# Editing a nanobody against holo-[acyl-carrier-protein] synthase

The target is holo-[acyl-carrier-protein] synthase from Dehalococcoides mccartyi.

Target sequence: MLYTGTDIIEIRRIKAAQARWGKRFLNRIFTPAELSLCKDRLPSLAARFAAKEAVIKALSLPKNQSYSEIETLNLPDGQPSVNLYGQALAKAITLGIKQISVSLSHCREYAIAMVVAQD

Starting nanobody, numbered sequentially rather than by an antibody scheme: QVQLQESGGGLVQAGGSLRLSCAGSGRNVRLKSAAWFRQAPGKEREFVSSIYVVNGRAVYRDSVKGRFTIARDNAANAVYLQMNSLKPEDTAVYYCAAIFYSIRGPYWGQGTQVTVSS

In silico complex, binder last:
Amino acid sequence: MLYTGTDIIEIRRIKAAQARWGKRFLNRIFTPAELSLCKDRLPSLAARFAAKEAVIKALSLPKNQSYSEIETLNLPDGQPSVNLYGQALAKAITLGIKQISVSLSHCREYAIAMVVAQD
Amino acid sequence: QVQLQESGGGLVQAGGSLRLSCAGSGRNVRLKSAAWFRQAPGKEREFVSSIYVVNGRAVYRDSVKGRFTIARDNAANAVYLQMNSLKPEDTAVYYCAAIFYSIRGPYWGQGTQVTVSS
Repeated sequence: MLYTGTDIIEIRRIKAAQARWGKRFLNRIFTPAELSLCKDRLPSLAARFAAKEAVIKALSLPKNQSYSEIETLNLPDGQPSVNLYGQALAKAITLGIKQISVSLSHCREYAIAMVVAQD
Repeated sequence: QVQLQESGGGLVQAGGSLRLSCAGSGRNVRLKSAAWFRQAPGKEREFVSSIYVVNGRAVYRDSVKGRFTIARDNAANAVYLQMNSLKPEDTAVYYCAAIFYSIRGPYWGQGTQVTVSS
């Protein structure tokens, strides 16, 4: 069975949230590894925010799912890769998910993520 | 084929401690993540704790925070759940589940009974 999720976000919404809430926003949403990877690049952060939303949709995680339990880093070849922790990991295990694939893209104004999970 | 073996369950008085172990039997498989679940009679299986092995990041259900500690042993390809200050409501069959890097999972253990008497 294939589980799919996608999300698109305006990059300016990430900028606005950072301006309003500062580091508190970043630390609540992103893991330290994601912040180290993306630094201050808003399109990269926005794409990983979209990836968290896409995983939540694909796995039917609850609305209050912790975003820091869904992490998108890079493989050595540069391809994005999803790691799951805590309740997100528990749901994937319970569903019997054997593989999660993610693709990221952005333009000037938007970032998008697509997730496919397979049991 | 990889098999998970759980151990360390048993009967203990309230306030006591137990240490559960979960070990993979296959060679040349590297543990990526592990989670403990538990199921009490008449209830659904619930998440207890998880660990991401390479960085040691642990997550706990709220009711066990401060009492339970999940830890890794990369040398033995094993994960432990140290359970302190045990309560009767912790009584359940505890299951280990694991994800490995090189083989498609998840893999489940057989379960080990933990009984906490008052």

All structures and binding effects described here were computed, not measured.

1. Ser33→Arg, in the nanobody's CDR1, underperformed the starting reference by a wide margin in silico. Serine had only grazed target Leu89, and with arginine no reliable binding arrangement emerged. A long, charged side chain may fit poorly beside that leucine.

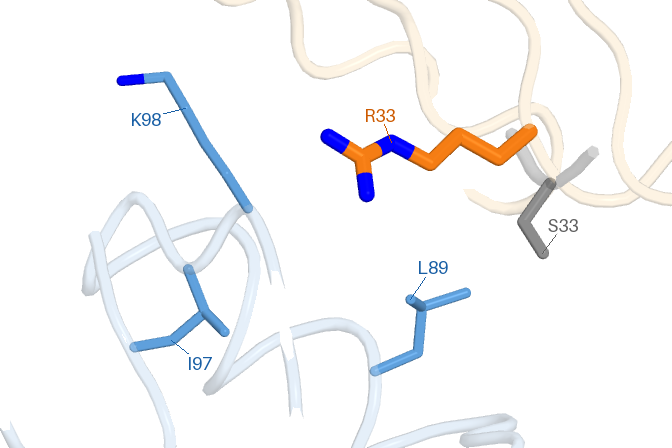
Ser33→Arg near target Leu89, Ile97 and Lys98, with the old side chain gray, the new one orange and target residues blue. Dashes in these pictures mark polar contacts in a single prediction; the text follows the consensus of the predictions, so the two can differ.

2. Arg57→Met/Val59→Asp, both in CDR2, was predicted to destabilize the complex severely. Arg57 had hydrogen-bonded to the backbone and side chain of target Ser68 and rested against Tyr85, while Val59 lay against target Gly86. Methionine cannot donate those bonds and aspartate adds a charge, so either could explain the uncertain placement that resulted.

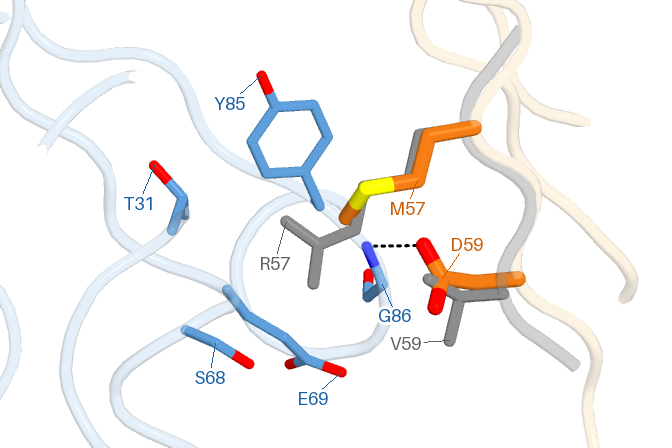
Arg57→Met/Val59→Asp near target Ser68, Glu69, Tyr85 and Gly86.

3. Arg104→Pro, in CDR3, was computed to be roughly neutral, and the reference stayed. Proline leaned on target Lys98 as arginine had, suggesting that this contact does not need a positive charge.

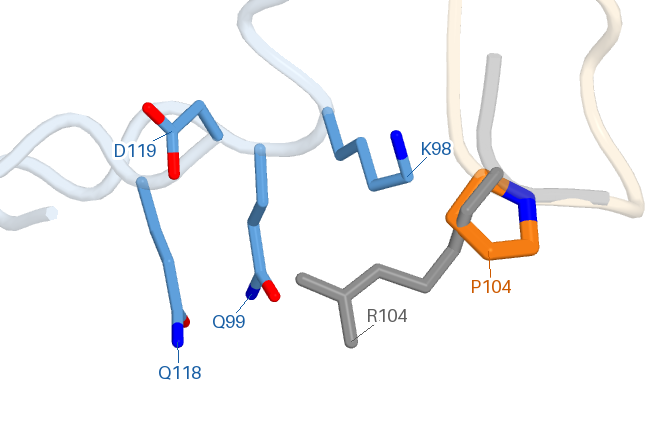
Arg104→Pro beside target Lys98, Gln99 and Gln118.

4. Ala35→Lys, in CDR1, was computed to be highly unfavorable. Alanine had lightly touched Ile93 on a target helix, and the lysine design could not be placed with confidence. Its charge and length probably conflict with this nonpolar surface.

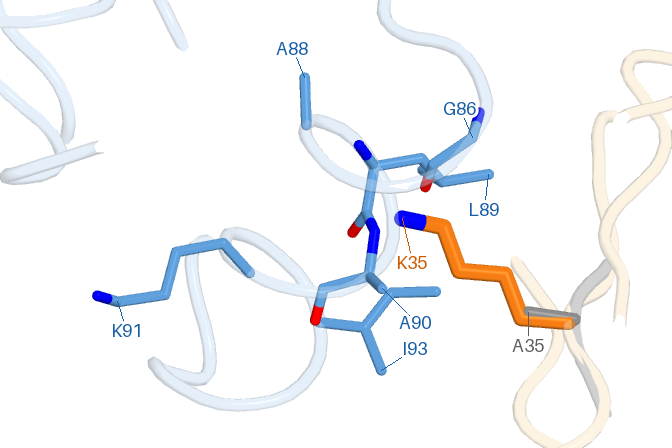
Ala35→Lys laid onto the reference pose, near target Leu89, Ala90 and Ile93.

5. Ala35→Arg/Ile99→Leu fell far short of the reference in silico. Both original residues had met target Ile93, Ala35 faintly and CDR3's Ile99 more fully, and no dependable pose remained. The lysine result casts suspicion on arginine, although leucine's share is unknown.

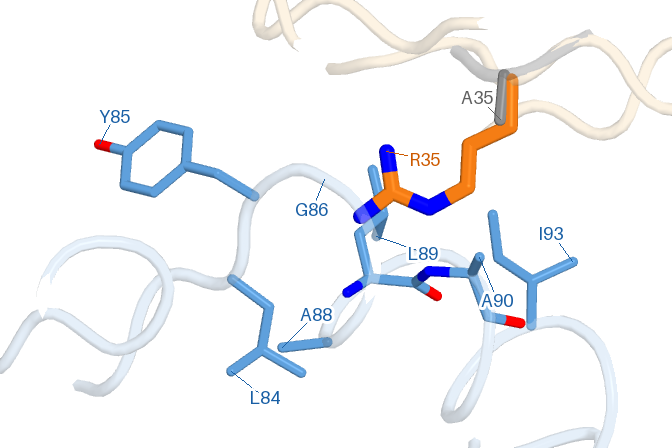
Ala35→Arg laid onto the reference pose, near target Leu89, Ala90 and Ile93.

6. Pro106→Ala, in CDR3, was predicted to destabilize the complex greatly. Proline had covered target Ile93 and Gly96, whereas alanine reached only Ile93. A new hydrogen bond from the nanobody's Arg104 to target Gln99 did not compensate. The proline ring may both fill this spot and brace the loop.

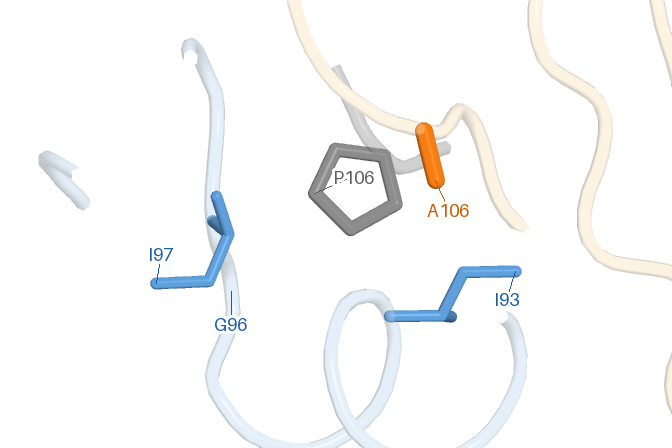
Pro106→Ala beside target Ile93, Gly96 and Ile97.

7. Lys32→Ser/Tyr101→Ile underperformed badly in silico. Lys32 in CDR1 had just brushed target Asn83, and Tyr101 in CDR3 had no consistent partner on the target. Such sparse contacts do not explain why the pose became unreliable.

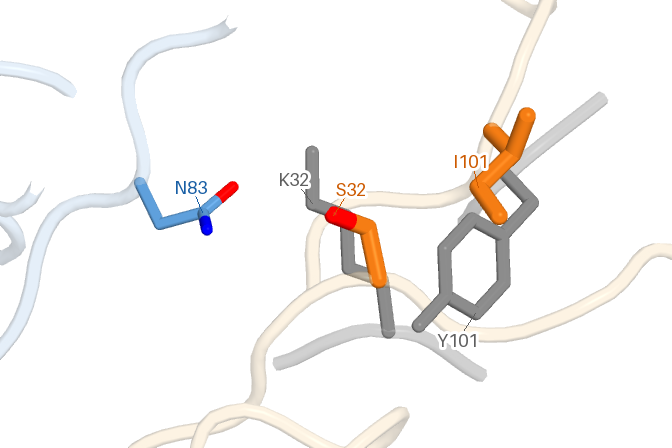
Lys32→Ser/Tyr101→Ile, with target Asn83.

8. Tyr52→Gln/Arg57→Tyr, in CDR2, was computed to be strongly unfavorable. Tyr52 had lain against target Asn83 and Tyr85, and Arg57 had linked to target Ser68. No convincing complex was modelled. Losing arginine's hydrogen bonds is a plausible cause, but the edits cannot be separated.

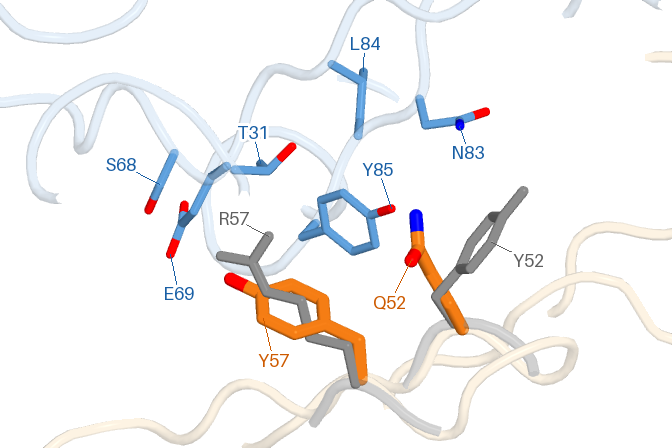
Tyr52→Gln/Arg57→Tyr laid onto the reference pose, near target Ser68, Asn83 and Tyr85.

9. For Ala35→Leu/Val59→Ala, the prediction was a large destabilization. Leucine gained contact with target Leu89, Ala90 and Ile93, while Ala59 only skimmed target Glu69 and Gly86. Elsewhere, the nanobody's Ser50 lost its hydrogen bond to the Gly86 backbone, Ala97 left Ile93, and Pro106 left Gly96. Leucine may have wedged the surfaces apart, though shortening Val59 could also have contributed.

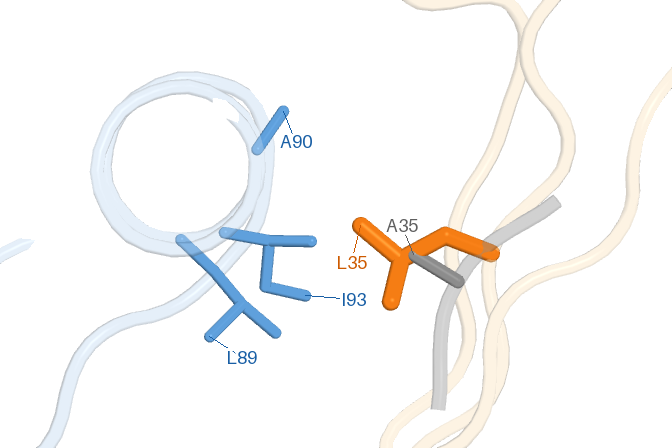
Ala35→Leu against target Leu89, Ala90 and Ile93.

10. Arg57→Glu was computed to be very unfavorable. The nanobody no longer had a well-defined position on the target, and this time the arginine had been replaced alone. Glutamate cannot donate hydrogen bonds to target Ser68, and its negative charge might be repelled by target Glu69.

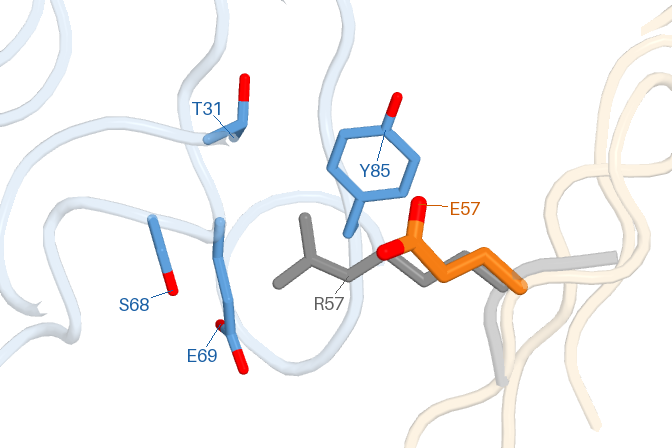
Arg57→Glu laid onto the reference pose, near target Ser68, Glu69 and Tyr85.

11. Lys32→Val/Tyr52→Thr substantially underperformed in silico. Val32 lacked lysine's faint touch on target Asn83, and Thr52 kept target Tyr85 but also lost Asn83. The nanobody's Arg104 came away from target Lys98 as well. Neither edit can be singled out.

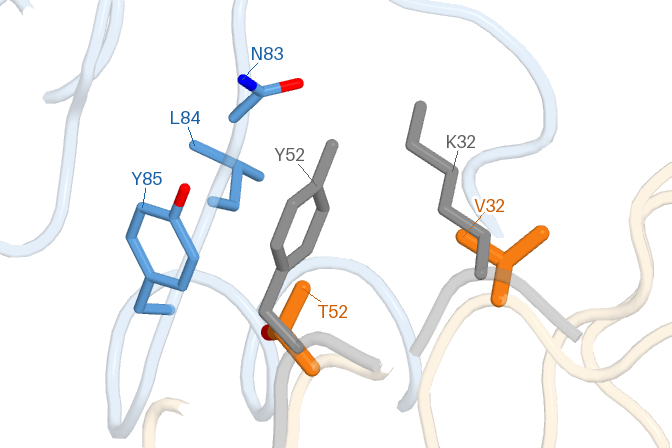
Lys32→Val/Tyr52→Thr near target Asn83, Leu84 and Tyr85.

12. Tyr52→Asn/Ser102→Asn outperformed the reference in silico and replaced it, carrying both edits forward. Asn52 stayed against target Tyr85 while giving up Asn83, and position 102 in CDR3 had no lasting target contact before or after. These contacts do not explain the gain, and neither edit can be credited alone.

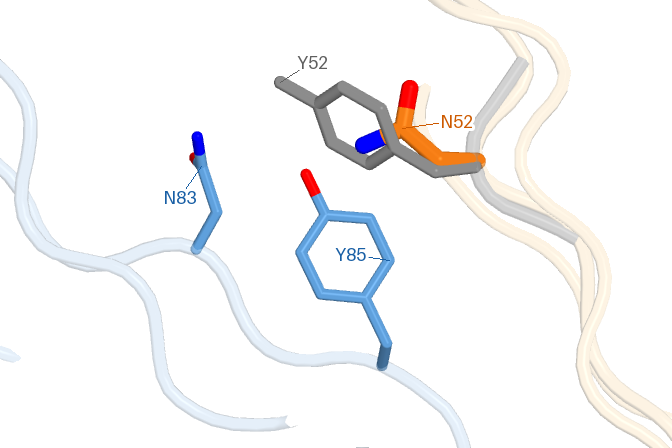
Tyr52→Asn beside target Asn83 and Tyr85.

13. Ser50→Arg, in CDR2, was predicted to destabilize the complex sharply relative to the new reference. Serine had hydrogen-bonded to the backbone of Gly86 in a target loop, and arginine yielded no trustworthy pose. So close an approach to the backbone probably leaves little room for a large side chain.

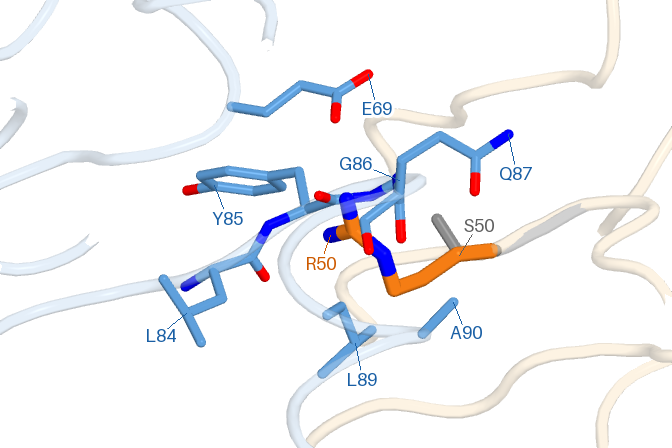
Ser50→Arg laid onto the reference pose, near target Tyr85, Gly86 and Gln87.

14. Arg57→Glu/Arg104→Tyr was computed to be deeply unfavorable. The original arginines had met target Ser68 and Tyr85 from position 57 and target Lys98 from position 104, and the binding mode was now unresolved. Glu57 alone had been similarly damaging, so little can be concluded about Tyr104.

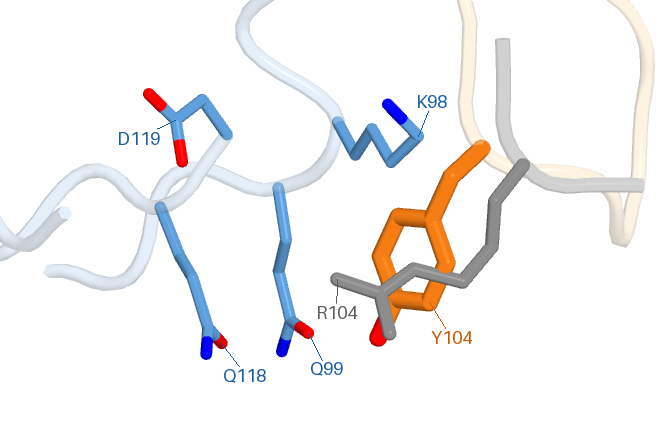
Arg104→Tyr laid onto the reference pose, near target Lys98, Gln99 and Gln118.

15. Ile99→Tyr, in CDR3, was predicted to stabilize the complex and was kept in the reference. In the preceding reference, isoleucine had only just reached target Leu89 and Ile93. Tyrosine settled against both and hydrogen-bonded to the backbone of target Ala92 and Ile97. Its ring appears to cover the nonpolar helix face while its hydroxyl reaches polar backbone groups at the helix's end.

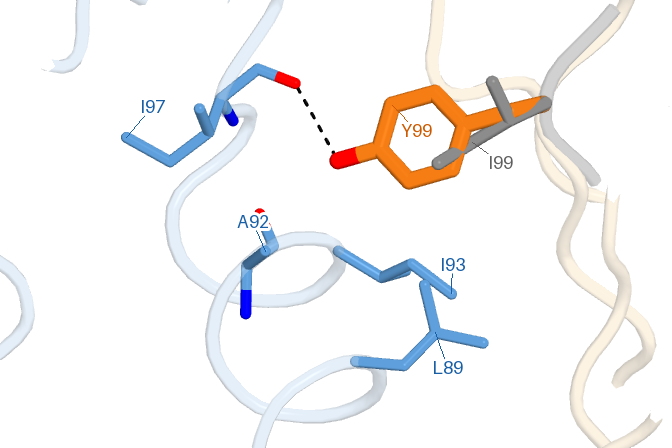
Ile99→Tyr among target Leu89, Ala92, Ile93 and Ile97.

16. Pro106→Gln underperformed heavily in silico. Where proline had sat against target Ile93 and Gly96, the flexible, polar glutamine left the complex poorly defined. Together with the alanine result, this suggests that proline's compact, rigid ring matters.

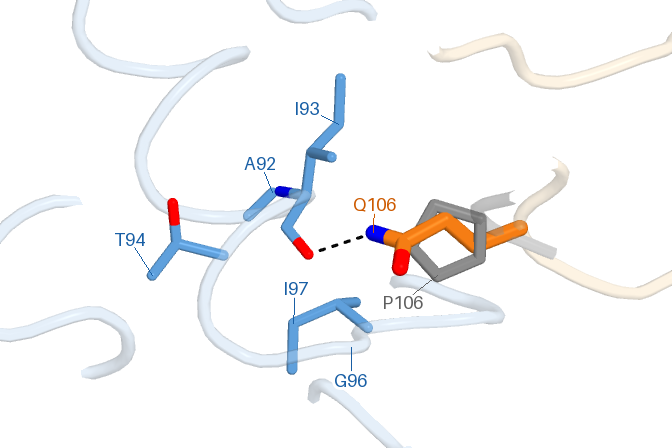
Pro106→Gln near target Ile93, Thr94 and Gly96.

17. A major destabilization was predicted for Arg57→Trp/Pro106→Gln. The edits removed the arginine bonded to target Ser68 and the proline covering target Ile93 and Gly96, leaving no credible pose. Gln106 alone could account for this, so tryptophan's effect remains unclear.

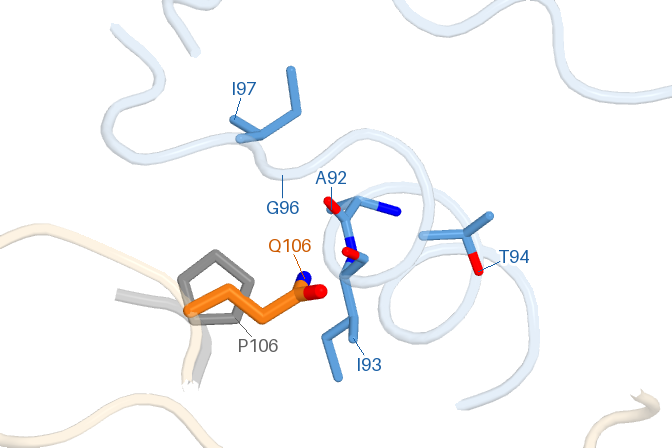
Pro106→Gln laid onto the reference pose, near target Ala92, Ile93 and Gly96.

18. Val59→Trp/Tyr99→Phe was computed to be unfavorable. The nanobody shifted, with Trp59 still against target Gly86 but Phe99 now contacting target Val82, Asn83, Leu84 and Leu89, without tyrosine's hydrogen bonds. The nanobody's Lys32 gained a salt bridge to target Glu71 and contact with Asn83, and its Ser33 bonded to the target Leu84 backbone. However, framework Phe37 lost target Ala90, and framework Phe47 lost target Gly86 and Gln87. Either the missing hydroxyl or tryptophan's bulk could have driven the shift.

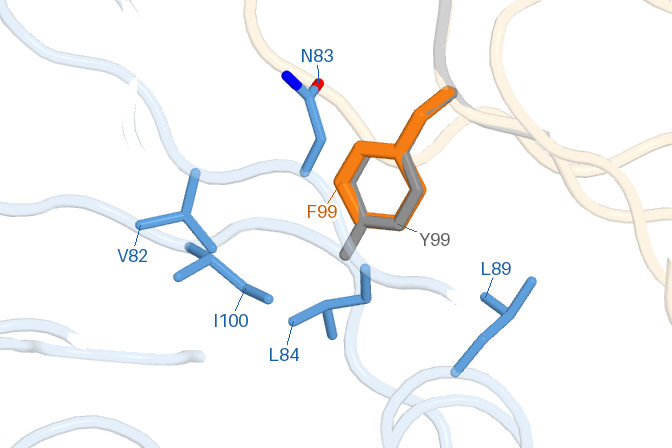
Tyr99→Phe with the reference laid onto the new pose, near target Val82, Asn83, Leu84 and Leu89.

19. Asn52→Ile markedly underperformed in silico. Isoleucine still touched target Tyr85, and the nanobody's Tyr99 gained contact with target Ile97, but Asn55 in CDR2 lost its hydrogen bond to Tyr85. A side chain branched near the backbone may disturb this loop, which would also fit the earlier design containing Thr52.

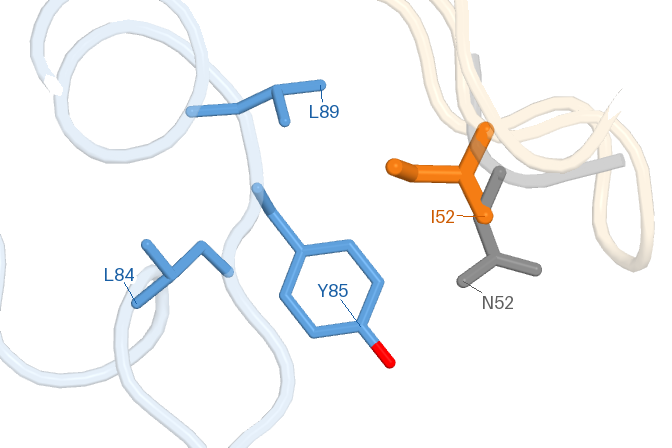
Asn52→Ile near target Leu84, Tyr85 and Leu89.

The best overall was design 15, which carried Tyr52→Asn/Ile99→Tyr/Ser102→Asn. It far outperformed the starting nanobody in silico, and its interface was predicted with confidence.

Final sequence: QVQLQESGGGLVQAGGSLRLSCAGSGRNVRLKSAAWFRQAPGKEREFVSSINVVNGRAVYRDSVKGRFTIARDNAANAVYLQMNSLKPEDTAVYYCAAYFYNIRGPYWGQGTQVTVSS

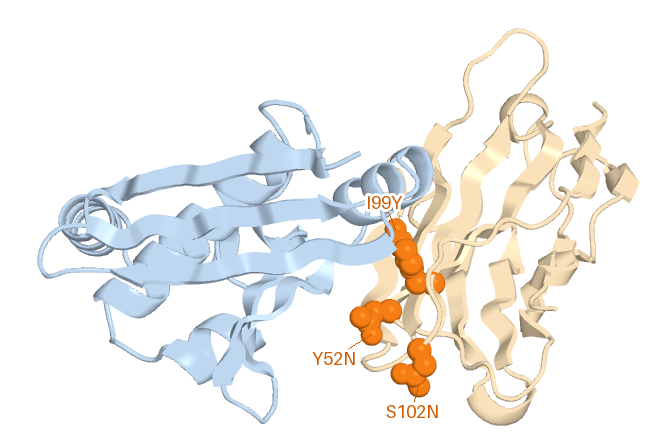
The final complex, with the target pale blue, the nanobody pale orange and side chains that differ from the start as orange spheres.

The predictions favored a close, nonpolar fit around the target helix bearing Ala90 and Ile93, provided by the nanobody's Phe37, Phe47, Ala97, Pro106 and Trp108. Position 99 did best with tyrosine, whose ring covered target Leu89 and Ile93 and whose hydroxyl could reach the neighboring backbone. Along the target's Tyr85–Gly86 loop, the preferred set was a small hydrogen-bonding Ser50, a compact polar Asn52, Asn55 bonded to Tyr85, and Val59, with Arg57 extending to target Ser68. Position 104 accepted either arginine or proline against target Lys98.

The predictions argued against long, charged side chains at nanobody positions 33, 35 and 50, against isoleucine at 52, and against giving up Arg57 or Pro106. Added contacts were not enough when established ones were lost, and the favored design extended the interface while preserving its anchors.